# Pairing a minibinder with a strand of a gastropod LTD protein

A β-strand offers backbone amides and carbonyls to any chain that lines up beside it. The chemical problem at this site is to hold that alignment while also suiting the strand's largely polar side chains and the loops at either end. The target is an LTD domain-containing protein from Gastropoda, possibly just one domain of it, and the binder has 94 residues.

Target: MMRGEVSAKTTYQRTANGPVSISEANPEGKFILLENNATGGVRKDMNLDGWKLRRVCDNNTKRPYEYIFRNYILKPNKSVKIFARSLASQAGPNDLVYRDADTWGTGAEVATTLLNEKGEEKASHIQKTNYSQ

Starting binder: GDDEDEDEDENNFVERVIRIRRRGRGRGRGRGRREDELIVNLYPNKLTIELNGEKLPLPITKKQRKKAKKIMNENSSFDDLYKSLEKLIKIFLQ

Folding the sequences together gives this model.
């Protein structure tokens, strides 16, 4: 071993099943950013009506954060931020606001998932931080 | 288990980012302690490494690129790709 102590190791893993992905899940709980990464196809509009963002932080599983999209279409090569309530003033006309809490939460292990209207996972953003010593 | 035999998820992608923070090399008390931060982004056909916000000009080999594509197509573990890059990462932690 060449060198001393790693103080923290954070891994992020993103997955997608389809064109919509979670491009960023802000680690400070400020917003979640979705992007429609459709390529090739001309009309890959993604109707997210009834889709759900779910975020679970560490062992706080009894109170997951959940946001349900209503009448929202995410067009190809477009993105949308869903700001926590405390940051609603930063939301532009094309952004959304999670009004159930002032934060999306924080933690050393945080899972943010996007579910379709049938509850099937279509995207994920998994954050894990391991502290040494 | 049998999902590995079905390629219905051809549009799936996996991206992994490893952020490693290490206690800085401060010479005792000066301008305060800083942690060095190494960020490795492992996106298909793309490998970037940043040290304290600065991208390092590291070429990705054909072997590493093929392994990244294999992981994306076969859902191989992130740890296998990390181990393949571990030598490079250790150089930066030196």
């Amino acid at each position: 071993m060449m060198r001393g102590e790693v103080s923290a190791k954070t891994t992020y893993q993103r997955t997608a099943n389809g064109p919509v992905s979670i491009s960023e899940a802000n680690p400070e709980g400020k917003f979640i950013l979705l992007e429609n990464n459709a390529t090739g196809g001309v009309r890959k509009d993604m109707n997210l009506d009834g889709w759900k963002l779910r975020r679970v932080c560490d062992n706080n599983t009894k109170r997951p954060y959940e946001y349900i999209f209503r009448n929202y279409i995410l067009k190809p090569n477009k993105s949308v931020k869903i700001f926590a309530r405390s940051l609603a003033s930063q939301a532009g006309p094309n952004d959304l606001v999670y009004r159930d809490a002032d934060t999306w939460g924080t933690g050393a292990e945080v899972a943010t998932t996007l579910l379709n209207e049938k509850g099937e996972e279509k995207a994920s953003h998994i954050q894990k931080t391991n502290y040494s010593q | 288990g049998d999902d590995e035999d079905e390629d219905e998820d051809e549009n799936n992608f996996v991206e992994r980012v490893i952020r490693i923070r290490r206690r800085g090399r401060g010479r005792g008390r000066g301008r305060g302690r800083r942690e060095d931060e190494l960020i490795v982004n492992l996106y298909p056909n793309k490998l970037t490494i940043e040290l304290n916000g600065e991208k390092l000009p590291l070429p990705i080999t054909k072997k590493q690129r093929k392994k990244a594509k294999k992981i994306m197509n076969e859902n191989s573990s992130f740890d296998d790709l990390y181990k393949s890059l571990e030598k490079l990462i250790k150089i930066f932690l030196q």

Every structure and binding outcome here comes from computation, with nothing measured experimentally. Each candidate carries substitutions made on the incumbent, the best design so far, and is compared with it.

## 1. Candidate N12T

Problem: Binder loop residue N12 rests against target N17. What does threonine do here?

Solution: Predicted affinity is much higher, and N12T is carried forward. T12 still touches target N17 and adds a hydrogen bond to the backbone of target G18. Binder D9, N11 and I20 gain contacts with target G18, N37 and K9, respectively, while binder V14 leaves target Q13. The new bond probably helps seat the loop.

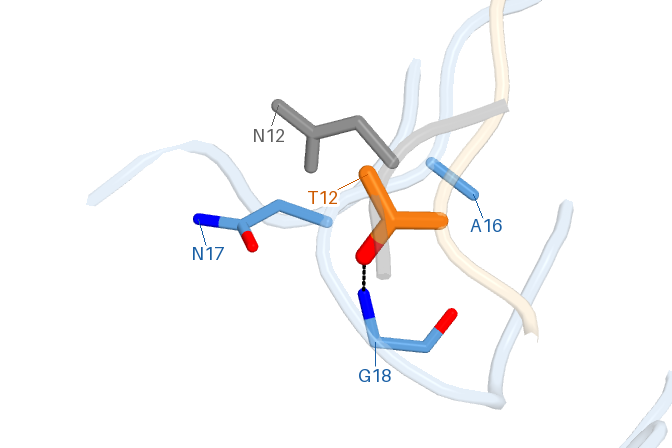
N12T beside target A16, N17 and G18, with the old side chain gray, the new one orange and target residues blue. Only one of the repeated predictions is pictured each time, with dashes for its possible hydrogen bonds; the text goes by what most predictions agree on, which may be fewer bonds.

## 2. Candidate N11S

Problem: Binder N11, in the same loop, touches target P19 and N37. How does serine compare?

Solution: Predicted affinity is far lower. S11 touches target G18 and P19 but not N37, and binder D9 and T12 lose their contacts. Serine may be too short to bridge the two target loops.

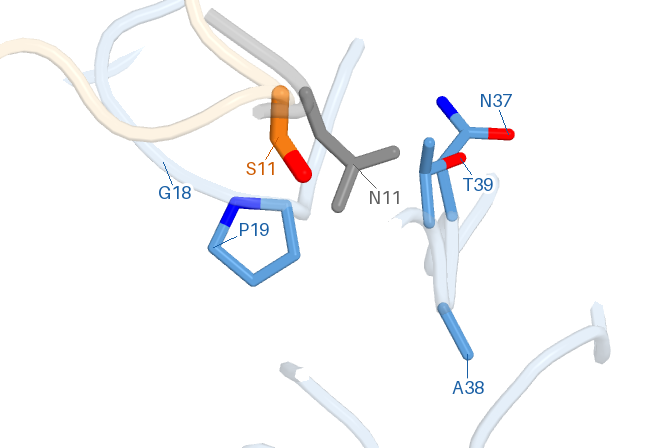
N11S near target G18, P19, N37, A38 and T39.

## 3. Candidate D9M, R25I

Problem: In the binder's loops, D9 touches target G18, and R25 grazes target M2 and R3. What if both become hydrophobic?

Solution: The pair gives much lower predicted affinity. Neither new residue holds a steady contact. Binder T12 loses its hold, and binder N11 trades target N37 for G18. The disturbed loop suggests D9M is responsible, but neither substitution is isolated.

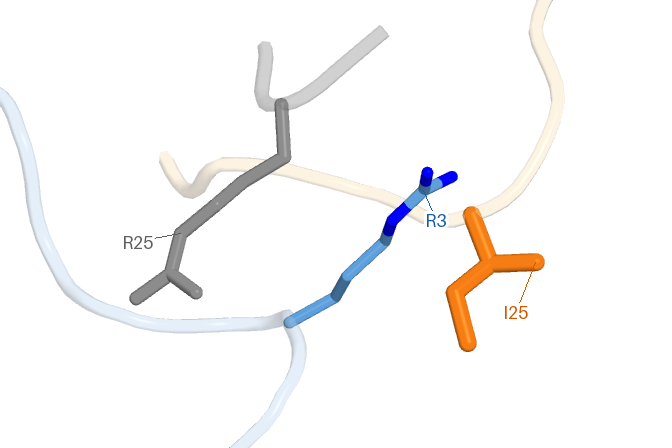
R25I near target R3, with the old binder overlaid on the new pose.

## 4. Candidate V17I, I71V

Problem: Binder strand residue V17 pairs its backbone with target Y12 and lies against it; binder helix residue I71 has no steady target contact. What follows from exchanging their side chains?

Solution: Predicted affinity is higher, and both substitutions join the incumbent. I17 keeps valine's contacts, and V71 makes none. Isoleucine is β-branched, suiting a strand, and may cover more of the tyrosine, but neither change can be credited alone.

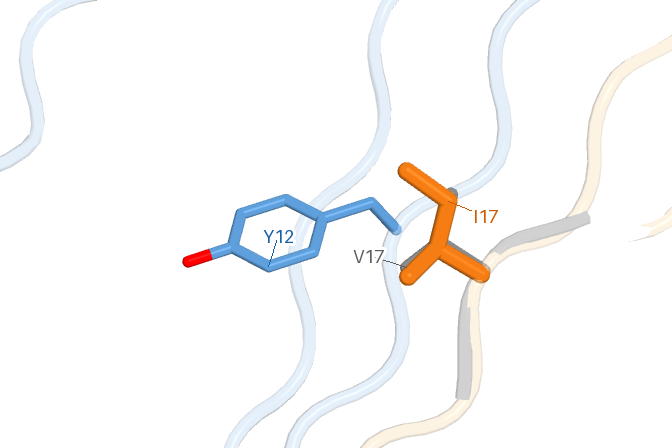
V17I beside target Y12.

## 5. Candidate N75Y

Problem: Binder loop residue N75 makes no lasting contact with the target. What does an aromatic ring do there?

Solution: Y75 leaves predicted affinity far lower. It reaches target K9, while binder R16 loses its hydrogen bond to target Q13. The ring may strain its loop, though the contacts hardly explain so large a drop.

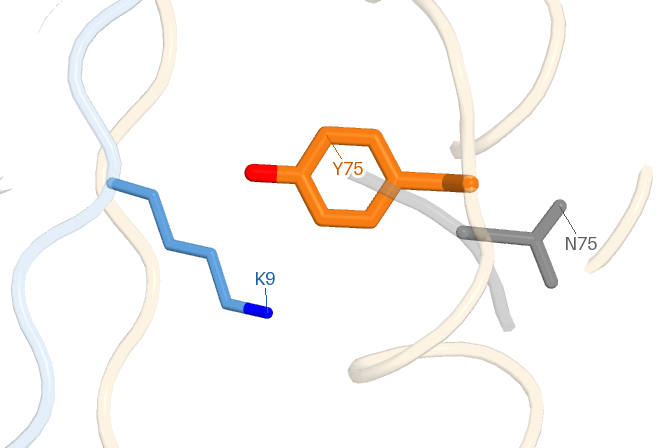
N75Y near target K9, with the old binder overlaid on the new pose.

## 6. Candidate T12L

Problem: Binder T12 touches target N17 and hydrogen-bonds to the G18 backbone. How does leucine fare?

Solution: Predicted affinity is much lower, and the binder cannot be placed reliably. Leucine is bulkier and has no hydroxyl, so this position probably prefers a compact polar side chain.

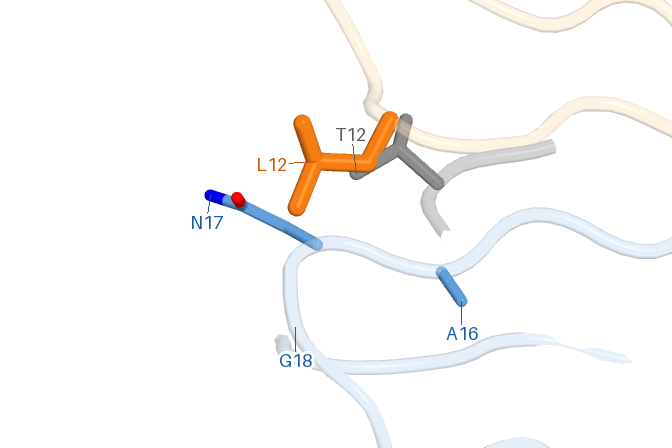
T12L beside target A16, N17 and G18.

## 7. Candidate E15V, I17L

Problem: On the binder strand, E15 forms a salt bridge with target R14, and I17 lies against target Y12; both also pair through the backbone. What do valine and leucine bring?

Solution: Together they give far lower predicted affinity and no trustworthy model of the complex. Valine cannot form the salt bridge, and leucine lacks β-branching. Either loss, or both, could be responsible.

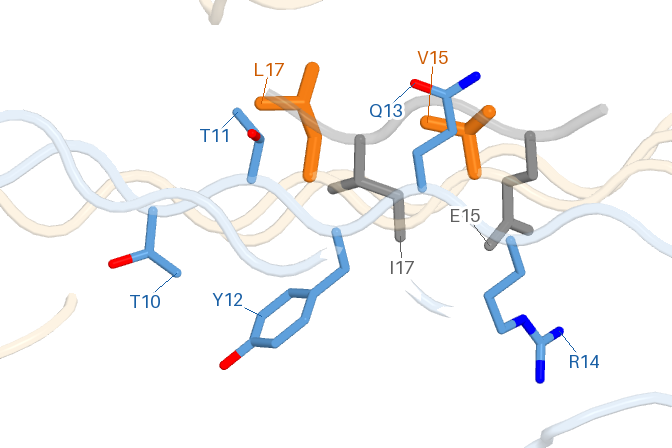
E15V and I17L alongside target T10, T11, Y12, Q13 and R14.

## 8. Candidate R16L

Problem: Binder strand residue R16 lies along target Q13 and hydrogen-bonds to it. What happens with a nonpolar side chain?

Solution: With leucine, predicted affinity is much lower and the binding arrangement is uncertain. Leucine has less reach and no polar tip, plausibly a poor match for glutamine.

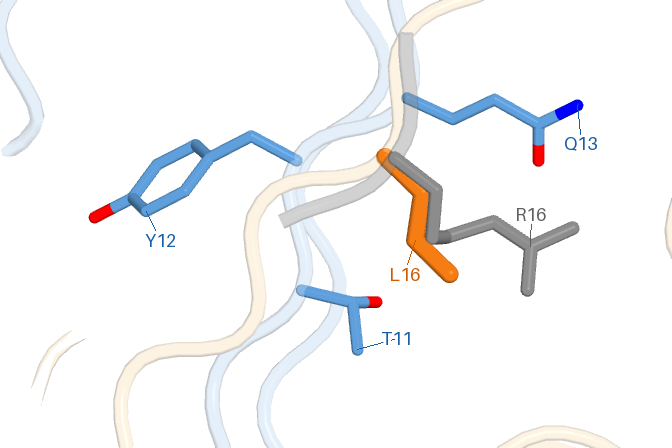
R16L beside target T11, Y12 and Q13.

## 9. Candidate R16N

Problem: The incumbent retains R16 against target Q13. How does a short polar residue compare?

Solution: Again, predicted affinity is far lower. N16 only brushes target Y12 and Q13. Binder V14 and I18 gain contacts, but the loop loses D9's contact, N11's contact with target N37 and T12's hydrogen bond. Both replacements at position 16 suggest that arginine's length or charge matters.

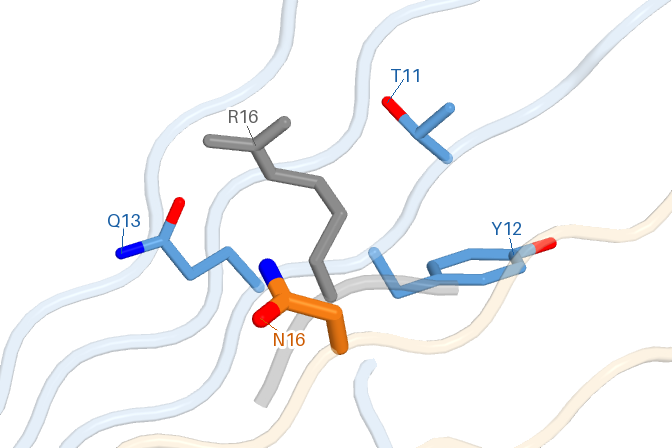
R16N beside target T11, Y12 and Q13.

## 10. Candidate N41T

Problem: Binder N41 sits in the second strand, without steady target contact. What is the effect of threonine?

Solution: Predicted affinity is higher, so the incumbent takes on N41T. T41 also stays off the target. Binder I18 gains contact with target T11, while binder R16 loses its hydrogen bond to target Q13 and binder R23 leaves target Q133. Threonine favors strands and may steady the binder's sheet; the contacts give no clear explanation.

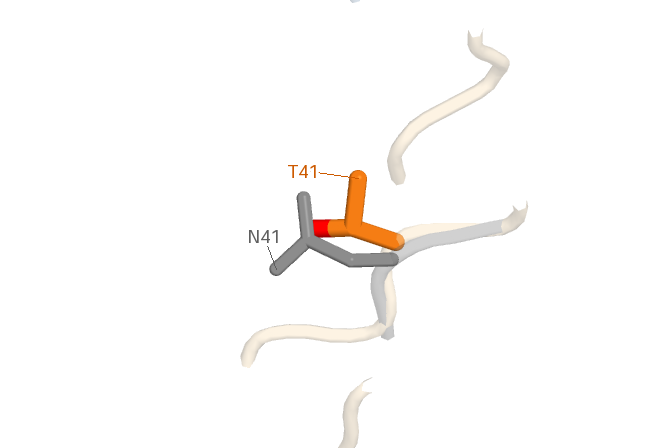
N41T, with no target residue close enough to draw.

## 11. Candidate R19E

Problem: Binder strand residue R19 pairs its backbone with target T10 and hydrogen-bonds to target Y12. What does reversing its charge do?

Solution: The reversal makes predicted affinity much lower. E19 stays paired with T10 and touches it, but the Y12 bond disappears. The binder shifts, its I20 leaving target V6 and its R21 losing hydrogen bonds to target S7. Arginine's reach to the tyrosine may help hold the strand in place.

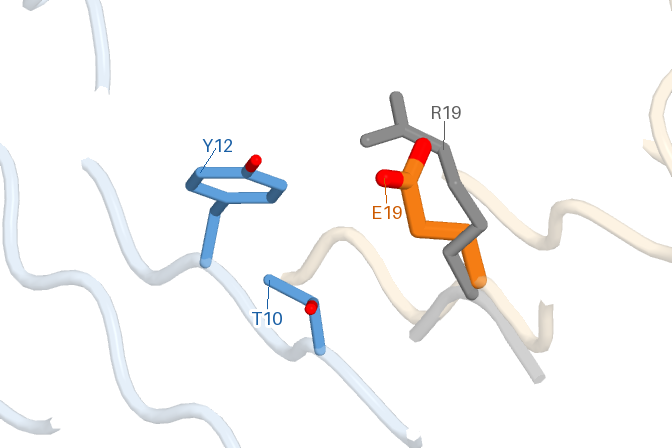
R19E beside target T10 and Y12.

## 12. Candidate N11L

Problem: Binder N11 still spans target P19 and N37. How does a hydrophobic residue of similar size behave?

Solution: Predicted affinity is far lower, with no dependable placement of the binder. Taken with serine, this suggests the position needs both asparagine's reach and its polarity.

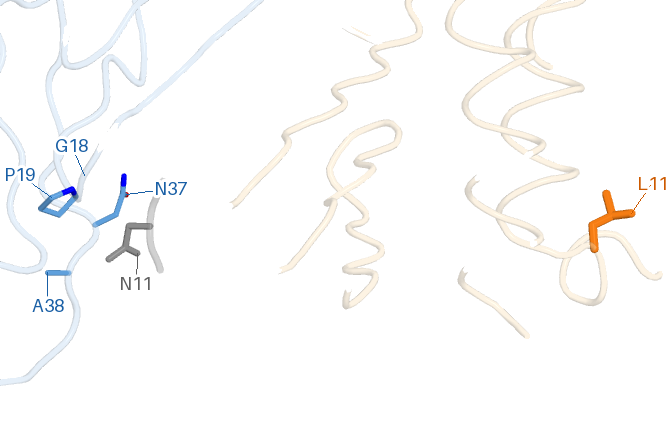
N11L near target G18, P19, N37 and A38, with the variant overlaid on the earlier design's pose.

## 13. Candidate R22K

Problem: Binder R22, ending the first strand, touches target G4 and hydrogen-bonds to its backbone. How does lysine compare?

Solution: Although the charge is preserved, predicted affinity is much lower. K22 makes no stable contact. Arginine's broad guanidinium group, with several hydrogen-bond donors, probably engages that backbone better than a single ammonium group.

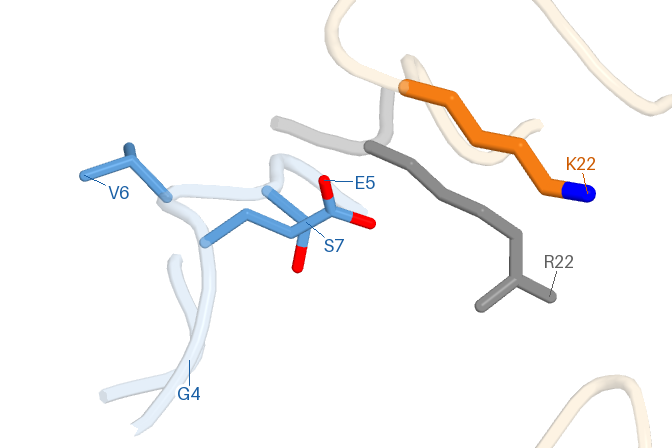
R22K near target G4, E5, V6 and S7.

## 14. Candidate D7L

Problem: Binder D7, in the first helix, has no consistent target contact. What does leucine change?

Solution: It yields far lower predicted affinity. L7 makes no steady contact either. Binder N11 loses target N37, while binder R16 regains its hydrogen bond to target Q13. The effect may be indirect, through the neighboring loop.

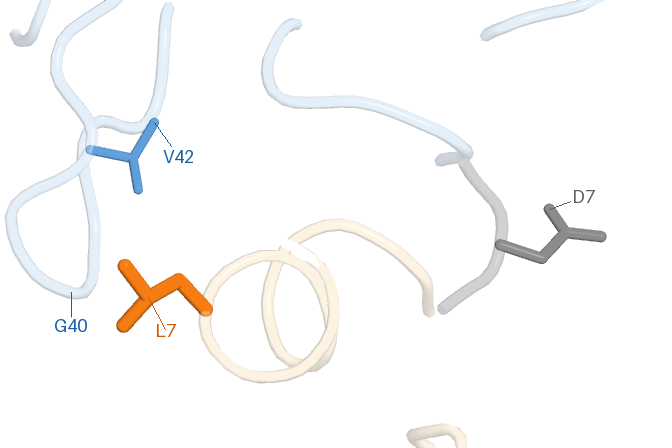
D7L near target G40 and V42, with the old binder overlaid on the new pose.

## 15. Candidate D9E

Problem: Binder D9 rests on target G18. What does one extra methylene do?

Solution: Predicted affinity is lower. E9 keeps the charge but loses the contact, suggesting that aspartate's short side chain fits this glycine better.

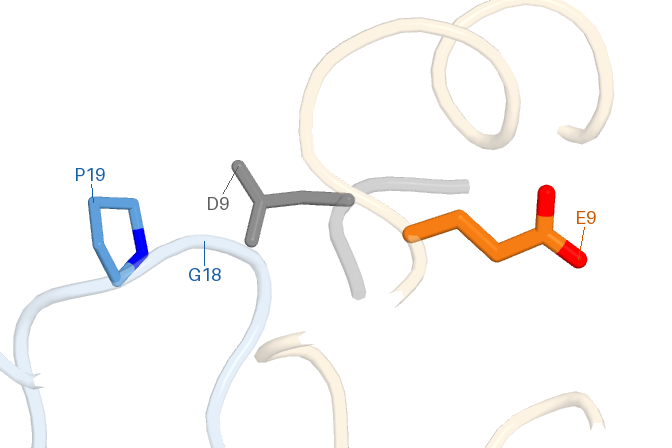
D9E near target G18 and P19.

## 16. Candidate R25T

Problem: In the incumbent, binder loop residue R25 holds no steady contact. What happens with threonine?

Solution: Predicted affinity is essentially unchanged, and the incumbent stays. T25 just skims target E5. Arginine seems dispensable here, which casts further suspicion on D9M in candidate 3 without clearing R25I.

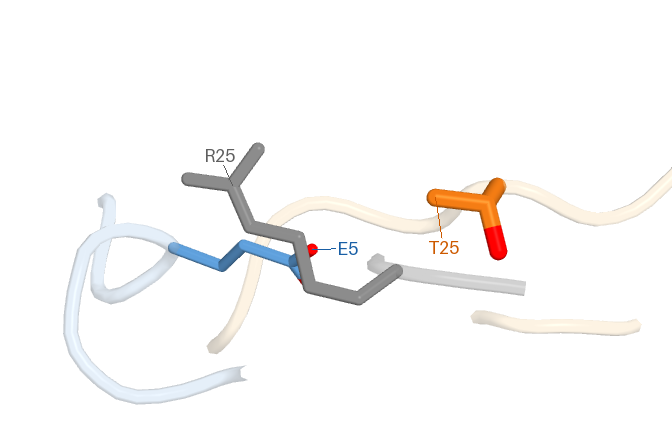
R25T near target E5, with the old binder overlaid on the new pose.

## What this target wants

The best design is candidate 10, combining N12T, V17I, N41T and I71V. Its interface is modelled confidently, and its predicted affinity is far higher than the starting binder's.

Final binder: GDDEDEDEDENTFVERIIRIRRRGRGRGRGRGRREDELIVTLYPNKLTIELNGEKLPLPITKKQRKKAKKVMNENSSFDDLYKSLEKLIKIFLQ

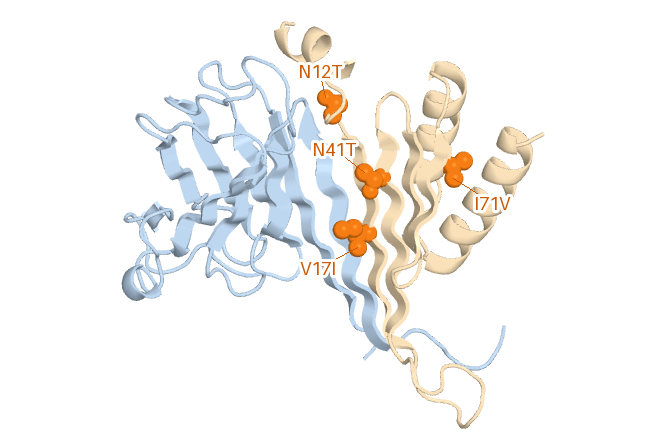
The final complex, with the target pale blue, the binder pale orange and side chains differing from the start as orange spheres.

The predictions favor a continuous strand pairing, with binder F13, E15, I17, R19, R21 and R23 bonded through the backbone to target A16, R14, Y12, T10, S7/A8 and E5, respectively. Along it they favor arginine at binder positions 16, 19 and 22, facing target Q13, Y12 and G4. An acid at 15 opposite target R14 and a β-branched hydrophobe at 17 also look suitable, though changes there are tested only in pairs.

Against target N17, G18, P19 and N37, the predictions favor compact polar residues in the binder loop: aspartate at 9, asparagine at 11 and threonine at 12. Away from the interface, they favor threonine at binder position 41.

They argue against leucine at binder positions 7, 11, 12 and 16, tyrosine at 75 and an acid at 19. Even charge-preserving swaps at 9 and 22 give lower predicted affinity, so side-chain shape appears to matter as well as charge.